# Fitting a nanobody to a CRP-type cAMP-binding protein

The site posed a problem of mixed chemistry: leucines, alanines and a phenylalanine lay among acids, lysines and histidines, spread over helices and loops. A binder had to cover the nonpolar surface without leaving the neighboring polar groups short of partners. The target was a protein annotated as a cAMP-binding domain of CRP or a regulatory subunit of cAMP-dependent protein kinases.

Target sequence: MSVSHSACGHPCSECRLRSLPAFLALSEPERRAVAEWRTGSRRVAAGERIIGEHVRSDQLYTLYSGWAFRYKTLGDGRRQILNFLLPGDLLGLQDEFADGRTHGVEAASDVVLCTFPRDRLWDFFLQHPKLGYDITWLAAREEKMVDDNLVTTGRRTAAERVAMLLMHLYRRAQHLGMTEGDKVEFPFQQQHIADALGLSLVHTNKTLRKLQRLGLHRLEGGWLEILEPHALAALGDYFERPMRPVPLL

Starting nanobody (VHH): DVQLVESGGGLVQAGGSLRLSCAASGFSLDEYKVYWGRQAPGKGREWVSGIRRDSSTIYYASSVKGRFTISRDNAKNTLYLQMNNLKPEDTALYYCATILVQDDEEIIIKLYWGQGTQVTVSS

Computed backbone of the complex, before any changes:
């Protein structure tokens, strides 16, 4: 018998993400605490805003399905993608310390989000300090991903940036069970790649074509295929380490 | 013009040591990424160890860290892999590879591999 606390149609005891080896198991009291905090779900279509750039959200979210990204818009209208978001990622924590200007979050594919009222966050930390530590850990993990992208955009050639990003996203998807062999559905357009890597669209296109002509990857029809993972990883300085399970809220 | 020639492989008992060499010609070893990879029978290529172009950064796969040491001799344009405490799992064809990237007016990306040197570790 399943127990549902929300209108999302997926009780926490039957959550697809919690069954994945990518995520740490919760104790029964912890799982109930998360279920009590969750108020429902939210569906967002590809290309639509999840969190507005200048809007403080009343909600925190866990990305249940689909792909998204965090971004900032420059004064001239160009965008910088700060990082990509995949299932299991926690969204909205940065708003807690915003001074009225924060990043936006946009869906790259159709997404489903689990919703958590922000105003219960402090009480949740007090009642469940181990889960509070997990939230802190997730924030630090996200900062590390942004730091790695900063190093990439600051120091690497276009070929190295693209190779690193493709391997990074593929390996994250692989860890989450989203791949079919060497392929993954990949909703990001070349403009997303350009915006994440600080490259012009033309430079991004030329770089992707060159890598594909070398037989390292194939990106077509909404699918990314990794054809030569060792060469692509070496080009991007993406040296694999065993992925470990991470907290899931 | 670019050539990578590996040597130093052979048969060795478990717990033993070997030193591999990779002589590079047609480019300067310190200008481009160079790494050691290996391929066991019936398996895909596995990355082992590498040195970045900026020279001081060295990487090891977790399976060999602490047992293998990569080094280079710029005067001889040669890359080395010292392999200690060898295990039967280390049996593979070991090769060095380079990725040449030129991202100026034109994007040039070239991948070169040596033919490899066989390492066989008996139990």
């Amino acid at each position: 018998m399943s127990v549902s606390h929300s209108a999302c149609g997926h009780p926490c005891s039957e959550c697809r993400l919690r069954s994945l080896p990518a995520f740490l198991a919760l104790s029964e009291p912890e799982r109930r605490a998360v279920a009590e905090w969750r108020t429902g779900s939210r569906r967002v279509a590809a290309g639509e805003r999840i969190i507005g750039e200048h809007v403080r959200s009343d909600q925190l979210y866990t990305l249940y399905s689909g792909w998204a990204f965090r971004y900032k818009t420059l004064g001239d209208g160009r965008r910088q993608i700060l990082n990509f978001l995949l299932p299991g990622d926690l969204l909205g924590l940065q708003d807690e310390f915003a001074d009225g200007r924060t990043h936006g979050v946009e869906a790259a594919s159709d997404v489903v989000l689990c919703t958590f009222p922000r105003d219960r966050l402090w009480d949740f930390f007090l009642q469940h300090p181990k889960l509070g530590y997990d939230i802190t850990w997730l924030a630090a993990r996200e900062e590390k991903m942004v730091d790695d992208n900063l190093v990439t955009t600051g120091r690497r050639t276009a070929a190295e940036r693209v190779a690193m990003l493709l391997m990074h996203l593929y390996r994250r998807a692989q860890h989450l069970g989203m791949t079919e062999g060497d392929k993954v559905e990949f909703p990001f357009q070349q403009q997303h790649i350009a915006d994440a890597l600080g490259l012009s669209l033309v430079h991004t296109n030329k770089t992707l074509r060159k890598l594909q002509r070398l037989g390292l990857h194939r990106l077509e029809g909404g699918w990314l295929e990794i054809l030569e993972p060792h060469a692509l990883a070496a080009l991007g300085d993406y040296f694999e380490r065993p992925m470990r399970p991470v907290p899931l809220l | 013009d670019v050539q990578l020639v590996e040597s130093g492989g052979g048969l060795v008992q478990a717990g033993g040591s070997l030193r591999l060499s990779c002589a590079a010609s047609g480019f300067s070893l310190d200008e481009y990424k160079v790494y050691w990879g290996r391929q066991a029978p019936g398996k895909g290529r596995e990355w082992v160890s590498g040195i970045r172009r900026d020279s001081s950064t060295i990487y090891y796969a977790s399976s060999v860290k602490g047992r293998f040491t990569i080094s280079r001799d710029n005067a001889k344009n040669t890359l080395y892999l010292q392999m200690n405490n060898l295990k039967p799992e280390d049996t593979a064809l070991y090769y060095c590879a380079t990725i040449l990237v030129q991202d100026d007016e034109e994007i040039i990306i070239k991948l070169y591999w040596g033919q490899g040197t066989q390492v066989t570790v008996s139990s």

All structures and binding outcomes here were computed, and none came from an experiment. Numbering is sequential along each chain, not by an antibody scheme; residues cited up to 123 are the binder's, and higher ones the target's. Each design was made from the best one so far, the parent sequence.

## 1. K33F+Y59I

K33F+Y59I, in CDR1 and CDR2, was predicted to disfavor binding, and the starting sequence remained the parent. Binder K33 had formed salt bridges with target E160 and D237 and hydrogen bonds to the backbone of A234 and L235, while binder Y59 lay against target F239. Phenylalanine can supply none of those polar bonds, a plausible cost, but the variant could not be placed reliably.

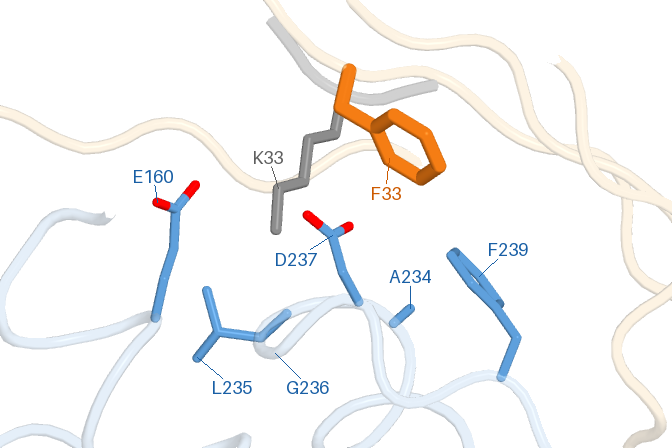
K33F overlaid on the parent pose near target E160, A234, L235 and D237, with the old side chain gray, the new one orange and target residues blue. Each close-up shows one of several predicted models, with close polar atoms joined by dashes; some don't hold up in repeat predictions, and the text doesn't count them.

## 2. S55G+D103E+D104G

For S55G+D103E+D104G, the predicted consequence for complex formation was a large gain, and this became the parent sequence. In CDR3, D103 had hydrogen-bonded to target H203 and the backbone of A158. The longer E103 lay along T157 and A158, bonding to T157 and the backbone of both A158 and A159. A helix begins there, and its free amides probably suited a carboxylate that could reach them.

Binder Y35 also gained contact with target F239, and W47 bonded to H230, while K33 lost its bonds to E160 and L235. Positions 55 and 104 had no lasting contact before or after, though the glycines may have helped the loops adjust.

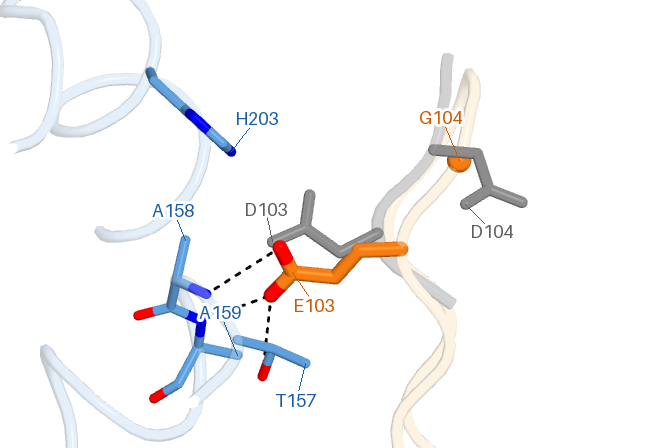
D103E and D104G beside target T157, A158, A159 and H203.

## 3. K33F+Y59I

On the new parent, the K33F+Y59I change seemed to hurt predicted binding badly and was dropped. Binder K33 had still been paired with target D237, and Y59 had rested against F239 and E240. No dependable pose emerged, so the loss of a charge pair and an aromatic contact was only a likely explanation.

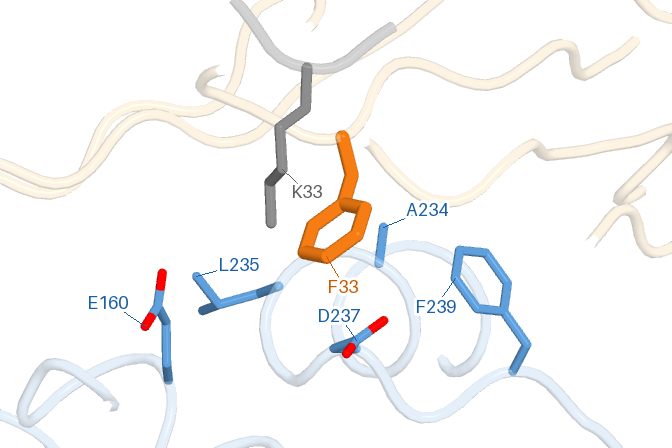
K33F among target E160, A234, L235, D237 and F239.

## 4. Y59R+V101W+E103R

The binder was modified through Y59R+V101W+E103R, and its predicted affinity fell steeply, leaving the parent in place. The complex could not be modelled with confidence. Arginine at 103 would bring positive charge to a helix end that generally prefers an anion. Tryptophan might also have been crowded where V101 had grazed target T157, A159 and L235, and the ring facing F239 was gone.

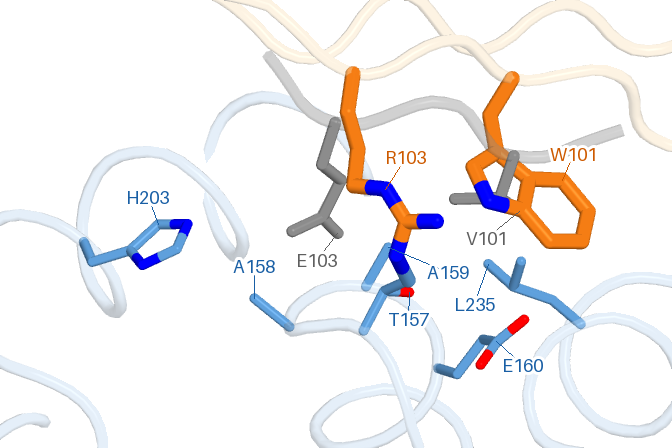
V101W and E103R near target T157 through E160, H203 and L235.

## 5. E31P+E105D

E31P+E105D, in CDR1 and CDR3, was predicted to favor binding, and both changes were carried forward. The contacts did not explain it. Binder position 31 made no persistent contact in either form, and either acid at 105 only brushed target K206. Proline may have restrained CDR1 usefully, but that was conjecture.

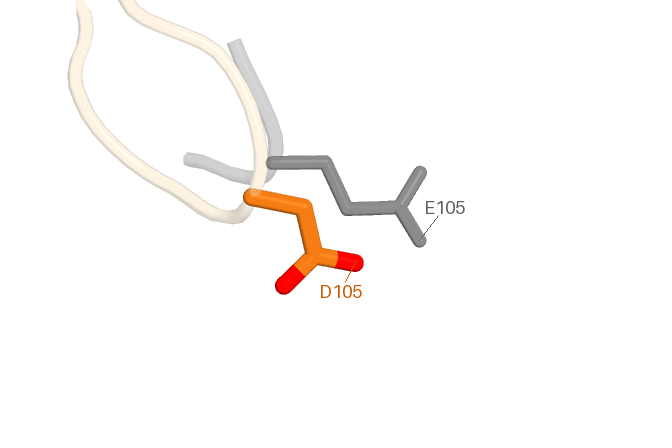
E105D, with no target residue near enough to be drawn.

## 6. K33E+I99F+I109P

K33E+I99F+I109P brought a large loss in predicted complex formation and was discarded. In the parent, K33 had paired with target D237, I99 had covered A234 and L235, and I109 had sat against A159, K210 and L214. The variant found no convincing pose, and each change was suspect: an acid facing an acid, a bulky ring against a helix, and a proline constraining the CDR3 backbone.

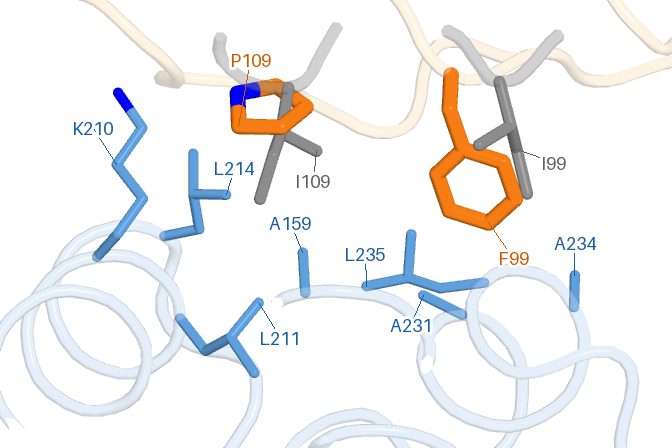
I109P and I99F overlaid on the parent pose near target A159, K210, L214, A234 and L235.

## 7. P31I+L111F

The P31I+L111F change seemed to do essentially nothing to predicted binding, so the parent was kept. Binder L111 had touched target L216, and F111 extended that contact to A231 and L235. Hydrogen bonds also appeared from binder E103 to target T157 and from the D105 backbone to K206. Position 31 still had no stable contact, although giving up its proline might have offset these additions.

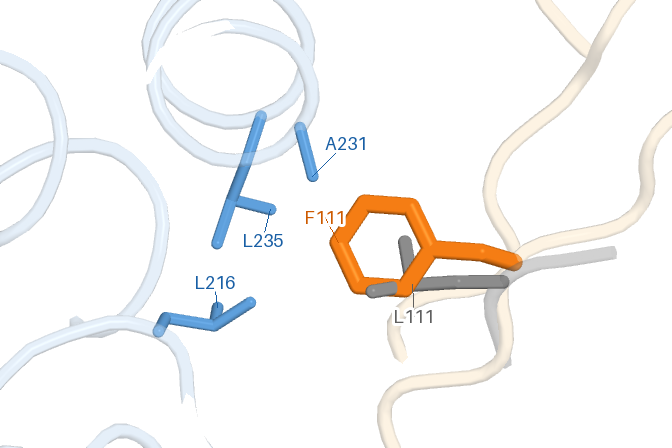
L111F beside target L216, A231 and L235.

## 8. I58K+E103D

With I58K+E103D, computed affinity fell sharply, and neither change was kept. Binder I58 had leaned on target F239, a contact the lysine did not maintain. D103 bonded to target H203 and the A158 backbone but no longer reached A159, suggesting that length mattered as well as charge. Binder Y35 also lost F239, and the framework lost contacts with H230, so the cost may have been spread across the interface.

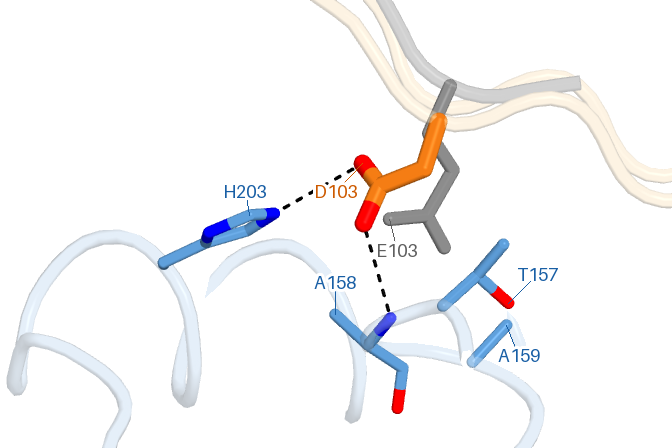
E103D near target T157, A158, A159 and H203.

## 9. K33N+E103M

K33N+E103M was predicted to disfavor binding strongly, and the parent stood. Asparagine lacks the charge with which K33 had met target D237. Methionine has roughly the reach of glutamate but no carboxylate for the backbone of A158 and A159. With no reliable pose, either loss could have been responsible.

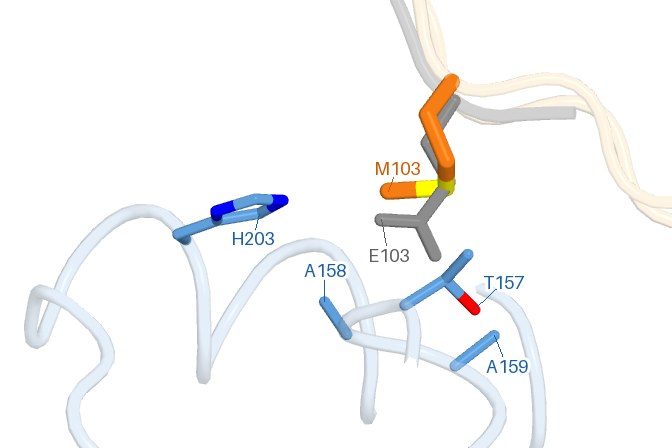
E103M alongside target T157, A158, A159 and H203.

## 10. K33N+V101K

For K33N+V101K, the computed consequence for complex formation was a large loss, and the design was set aside. It removed the binder lysine paired with target D237 and put a long cation where valine had rested on T157. The new lysine apparently did not compensate, despite the nearby target E160, though the pose was too uncertain to show why.

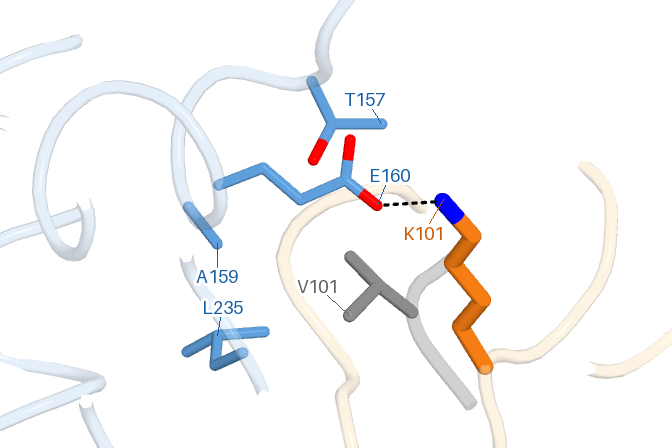
V101K near target T157, A159, E160 and L235.

## 11. Y35T+Y59F+E103D

The Y35T+Y59F+E103D change seemed to hurt modelled binding severely and was not retained. Binder Y35 had touched target A234 and F239 and bonded to the A234 backbone; threonine kept only F239. F59 preserved the tyrosine's contact with F239, while D103 again missed the A159 backbone. The shortened side chains at 35 and 103 were thus the likelier causes, and new backbone bonds from binder K33 to target A234 and L235 did not rescue the design.

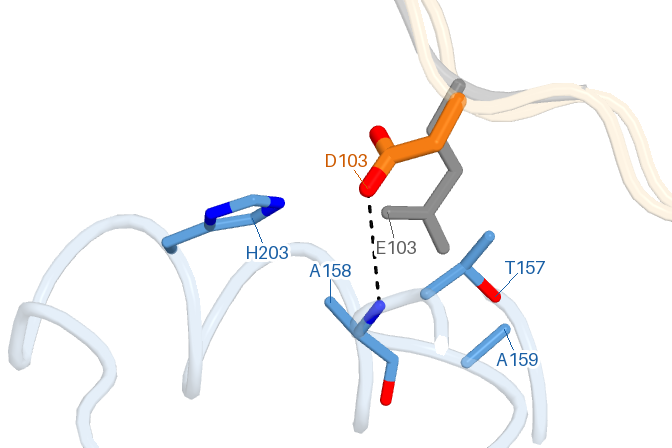
E103D with target T157, A158, A159 and H203.

## 12. K33F+Y35F+I99A

Once the binder carried K33F+Y35F+I99A, its expected affinity fell far below that of the parent, which was kept. F33 settled against target A234 and F239, leaving D237 to binder R52. F35 touched H230 and A234 but lacked the hydroxyl for a backbone bond, and A99 scarcely reached A234 and L235. The W47 side chain also lost its bonds to target H230. The new nonpolar contacts apparently could not repay these losses.

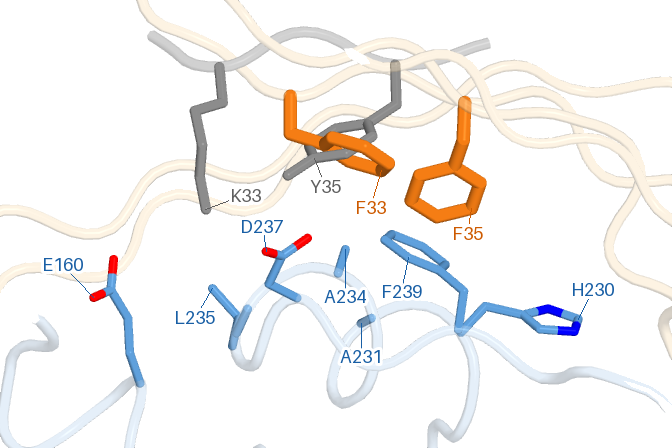
Y35F and K33F among target H230, A234, L235, D237 and F239.

## 13. V101L+E103T+I107D

V101L+E103T+I107D, all within CDR3, was predicted to disfavor binding heavily and went no further. L101 met target E160 instead of T157, and T103 touched T157 without bonding to the backbone of A158 or A159. Binder I107 had lain across K206 and T207, whereas D107 contacted K210 and bonded to it through its backbone, forming no salt bridge. This lysine-bearing patch may have served mainly as a packing surface.

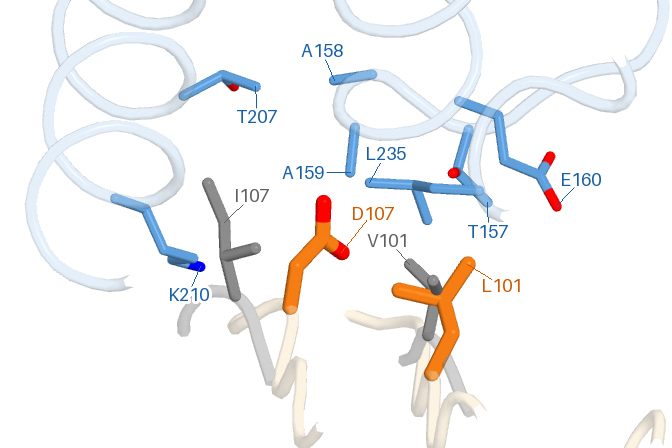
I107D and V101L near target T157, E160, T207 and K210.

## 14. I58T+E103I

I58T+E103I produced a large predicted loss in complex formation, so the parent was unchanged. Threonine offered less nonpolar surface where I58 had met target F239, and an isoleucine side chain at 103 could not accept hydrogen bonds from A158 and A159. Both explanations rested on the parent's contacts, since the variant had no well-defined pose.

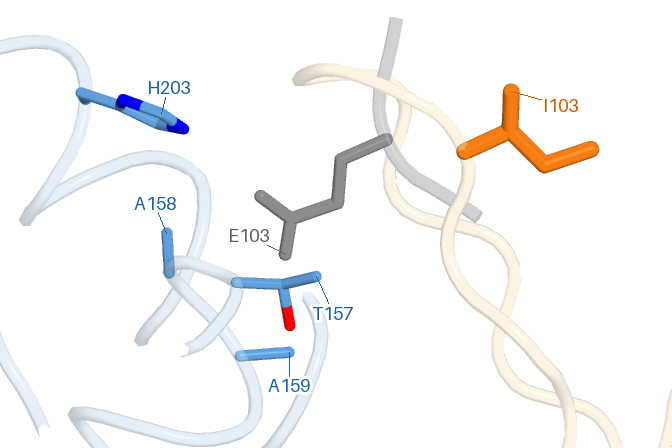
E103I overlaid on the parent pose beside target T157, A158, A159 and H203.

## 15. Y59F+L111F

The Y59F+L111F change seemed to help predicted binding, and it gave the new parent sequence. F59 kept target F239 and added E240, while F111 kept L216 and added A231. The binder backbone gained hydrogen bonds from Y60 to target E240 and from D105 to K206, although Y35 no longer lay against A234. Broader coverage by the rings was a reasonable explanation, but neither could take sole credit: with other partners, L111F had appeared in a neutral design and Y59F in a much poorer one.

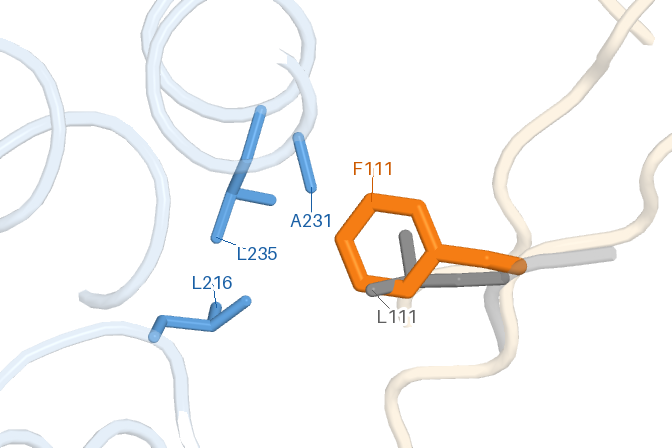
L111F with target L216, A231 and L235.

## 16. E103K+I107L+F111P

The binder was altered through E103K+I107L+F111P, and its modelled affinity dropped steeply; the parent stayed. K103 only grazed target T157, giving up the glutamate's bonds to the helix end, and P111 lost the ring's contacts with L216 and A231. L107 touched A159 and K210 rather than K206, T207 and K210. The backbone bonds from binder Y60 and D105 disappeared too. Charge reversal and proline were the likeliest causes.

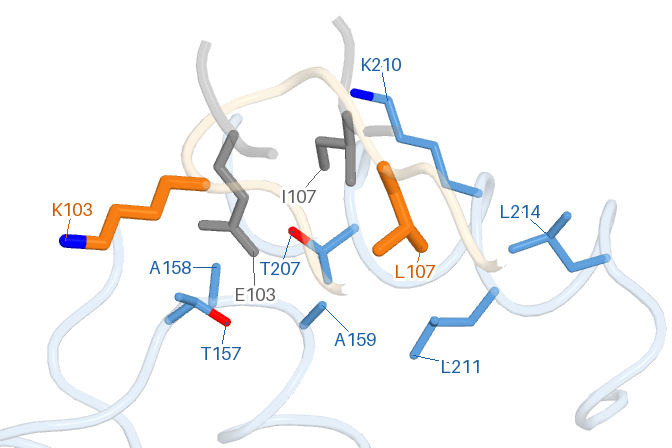
I107L and E103K near target T157, A158, A159, T207 and K210.

## 17. F59P+I109L

F59P+I109L was predicted to disfavor binding by a wide margin and was not adopted. P59 still touched target F239 but lost E240, while L109 kept L214 and L235 and traded A159 for K210. Binder Y35 shifted from F239 to A234, R52 paired with D237, and W47 lost its hydrogen bonds to H230. Proline may have disturbed the seating of this whole face, though the leucine could have contributed.

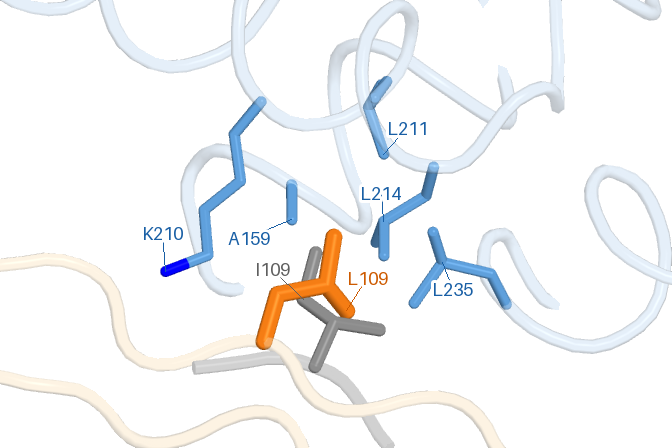
I109L among target A159, K210, L211, L214 and L235.

## What the predictions favored

The best sequence was design 15, whose predicted binding was far better than that of the start, with a confidently modelled interface. It carried E31P+S55G+Y59F+D103E+D104G+E105D+L111F.

Final sequence: DVQLVESGGGLVQAGGSLRLSCAASGFSLDPYKVYWGRQAPGKGREWVSGIRRDGSTIFYASSVKGRFTISRDNAKNTLYLQMNNLKPEDTALYYCATILVQEGDEIIIKFYWGQGTQVTVSS

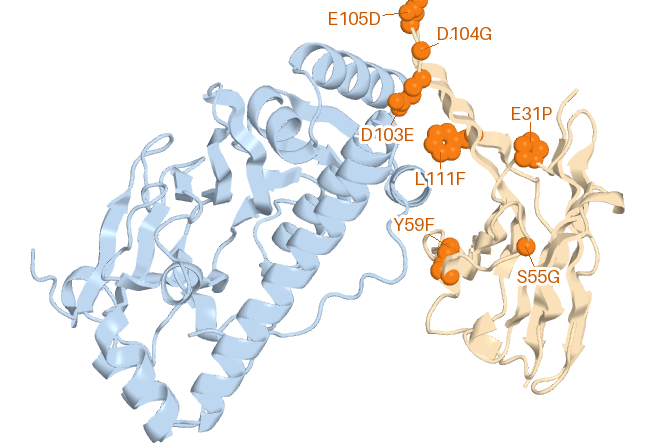
The whole final complex, with the target pale blue, the binder pale orange and side chains that differ from the start as orange spheres.

The most consistent preference was for glutamate at binder position 103, long enough to bond to the backbone of target A158 and A159. Every design replacing it, even with aspartate, fared far worse, although each carried other changes.

Elsewhere in CDR3, the predictions favored substantial nonpolar side chains: I99 over target A234 and L235, I107 along K206, T207 and K210, I109 against A159, L214 and L235, and F111 against L216 and A231. Binder aromatics Y35, W47 and F59 gathered around target F239. The framework took part too, with R45, W47, Y95 and W113 surrounding target H230, and R45 pairing with E228.

The predictions argued against prolines at binder positions 59, 109 and 111, small residues at 35 and 99, and larger ones at 101, always on the evidence of combined changes. They also favored keeping K33: it was not among the final contacts, but it had paired with target D237 in earlier parents, and every design that replaced it lost ground.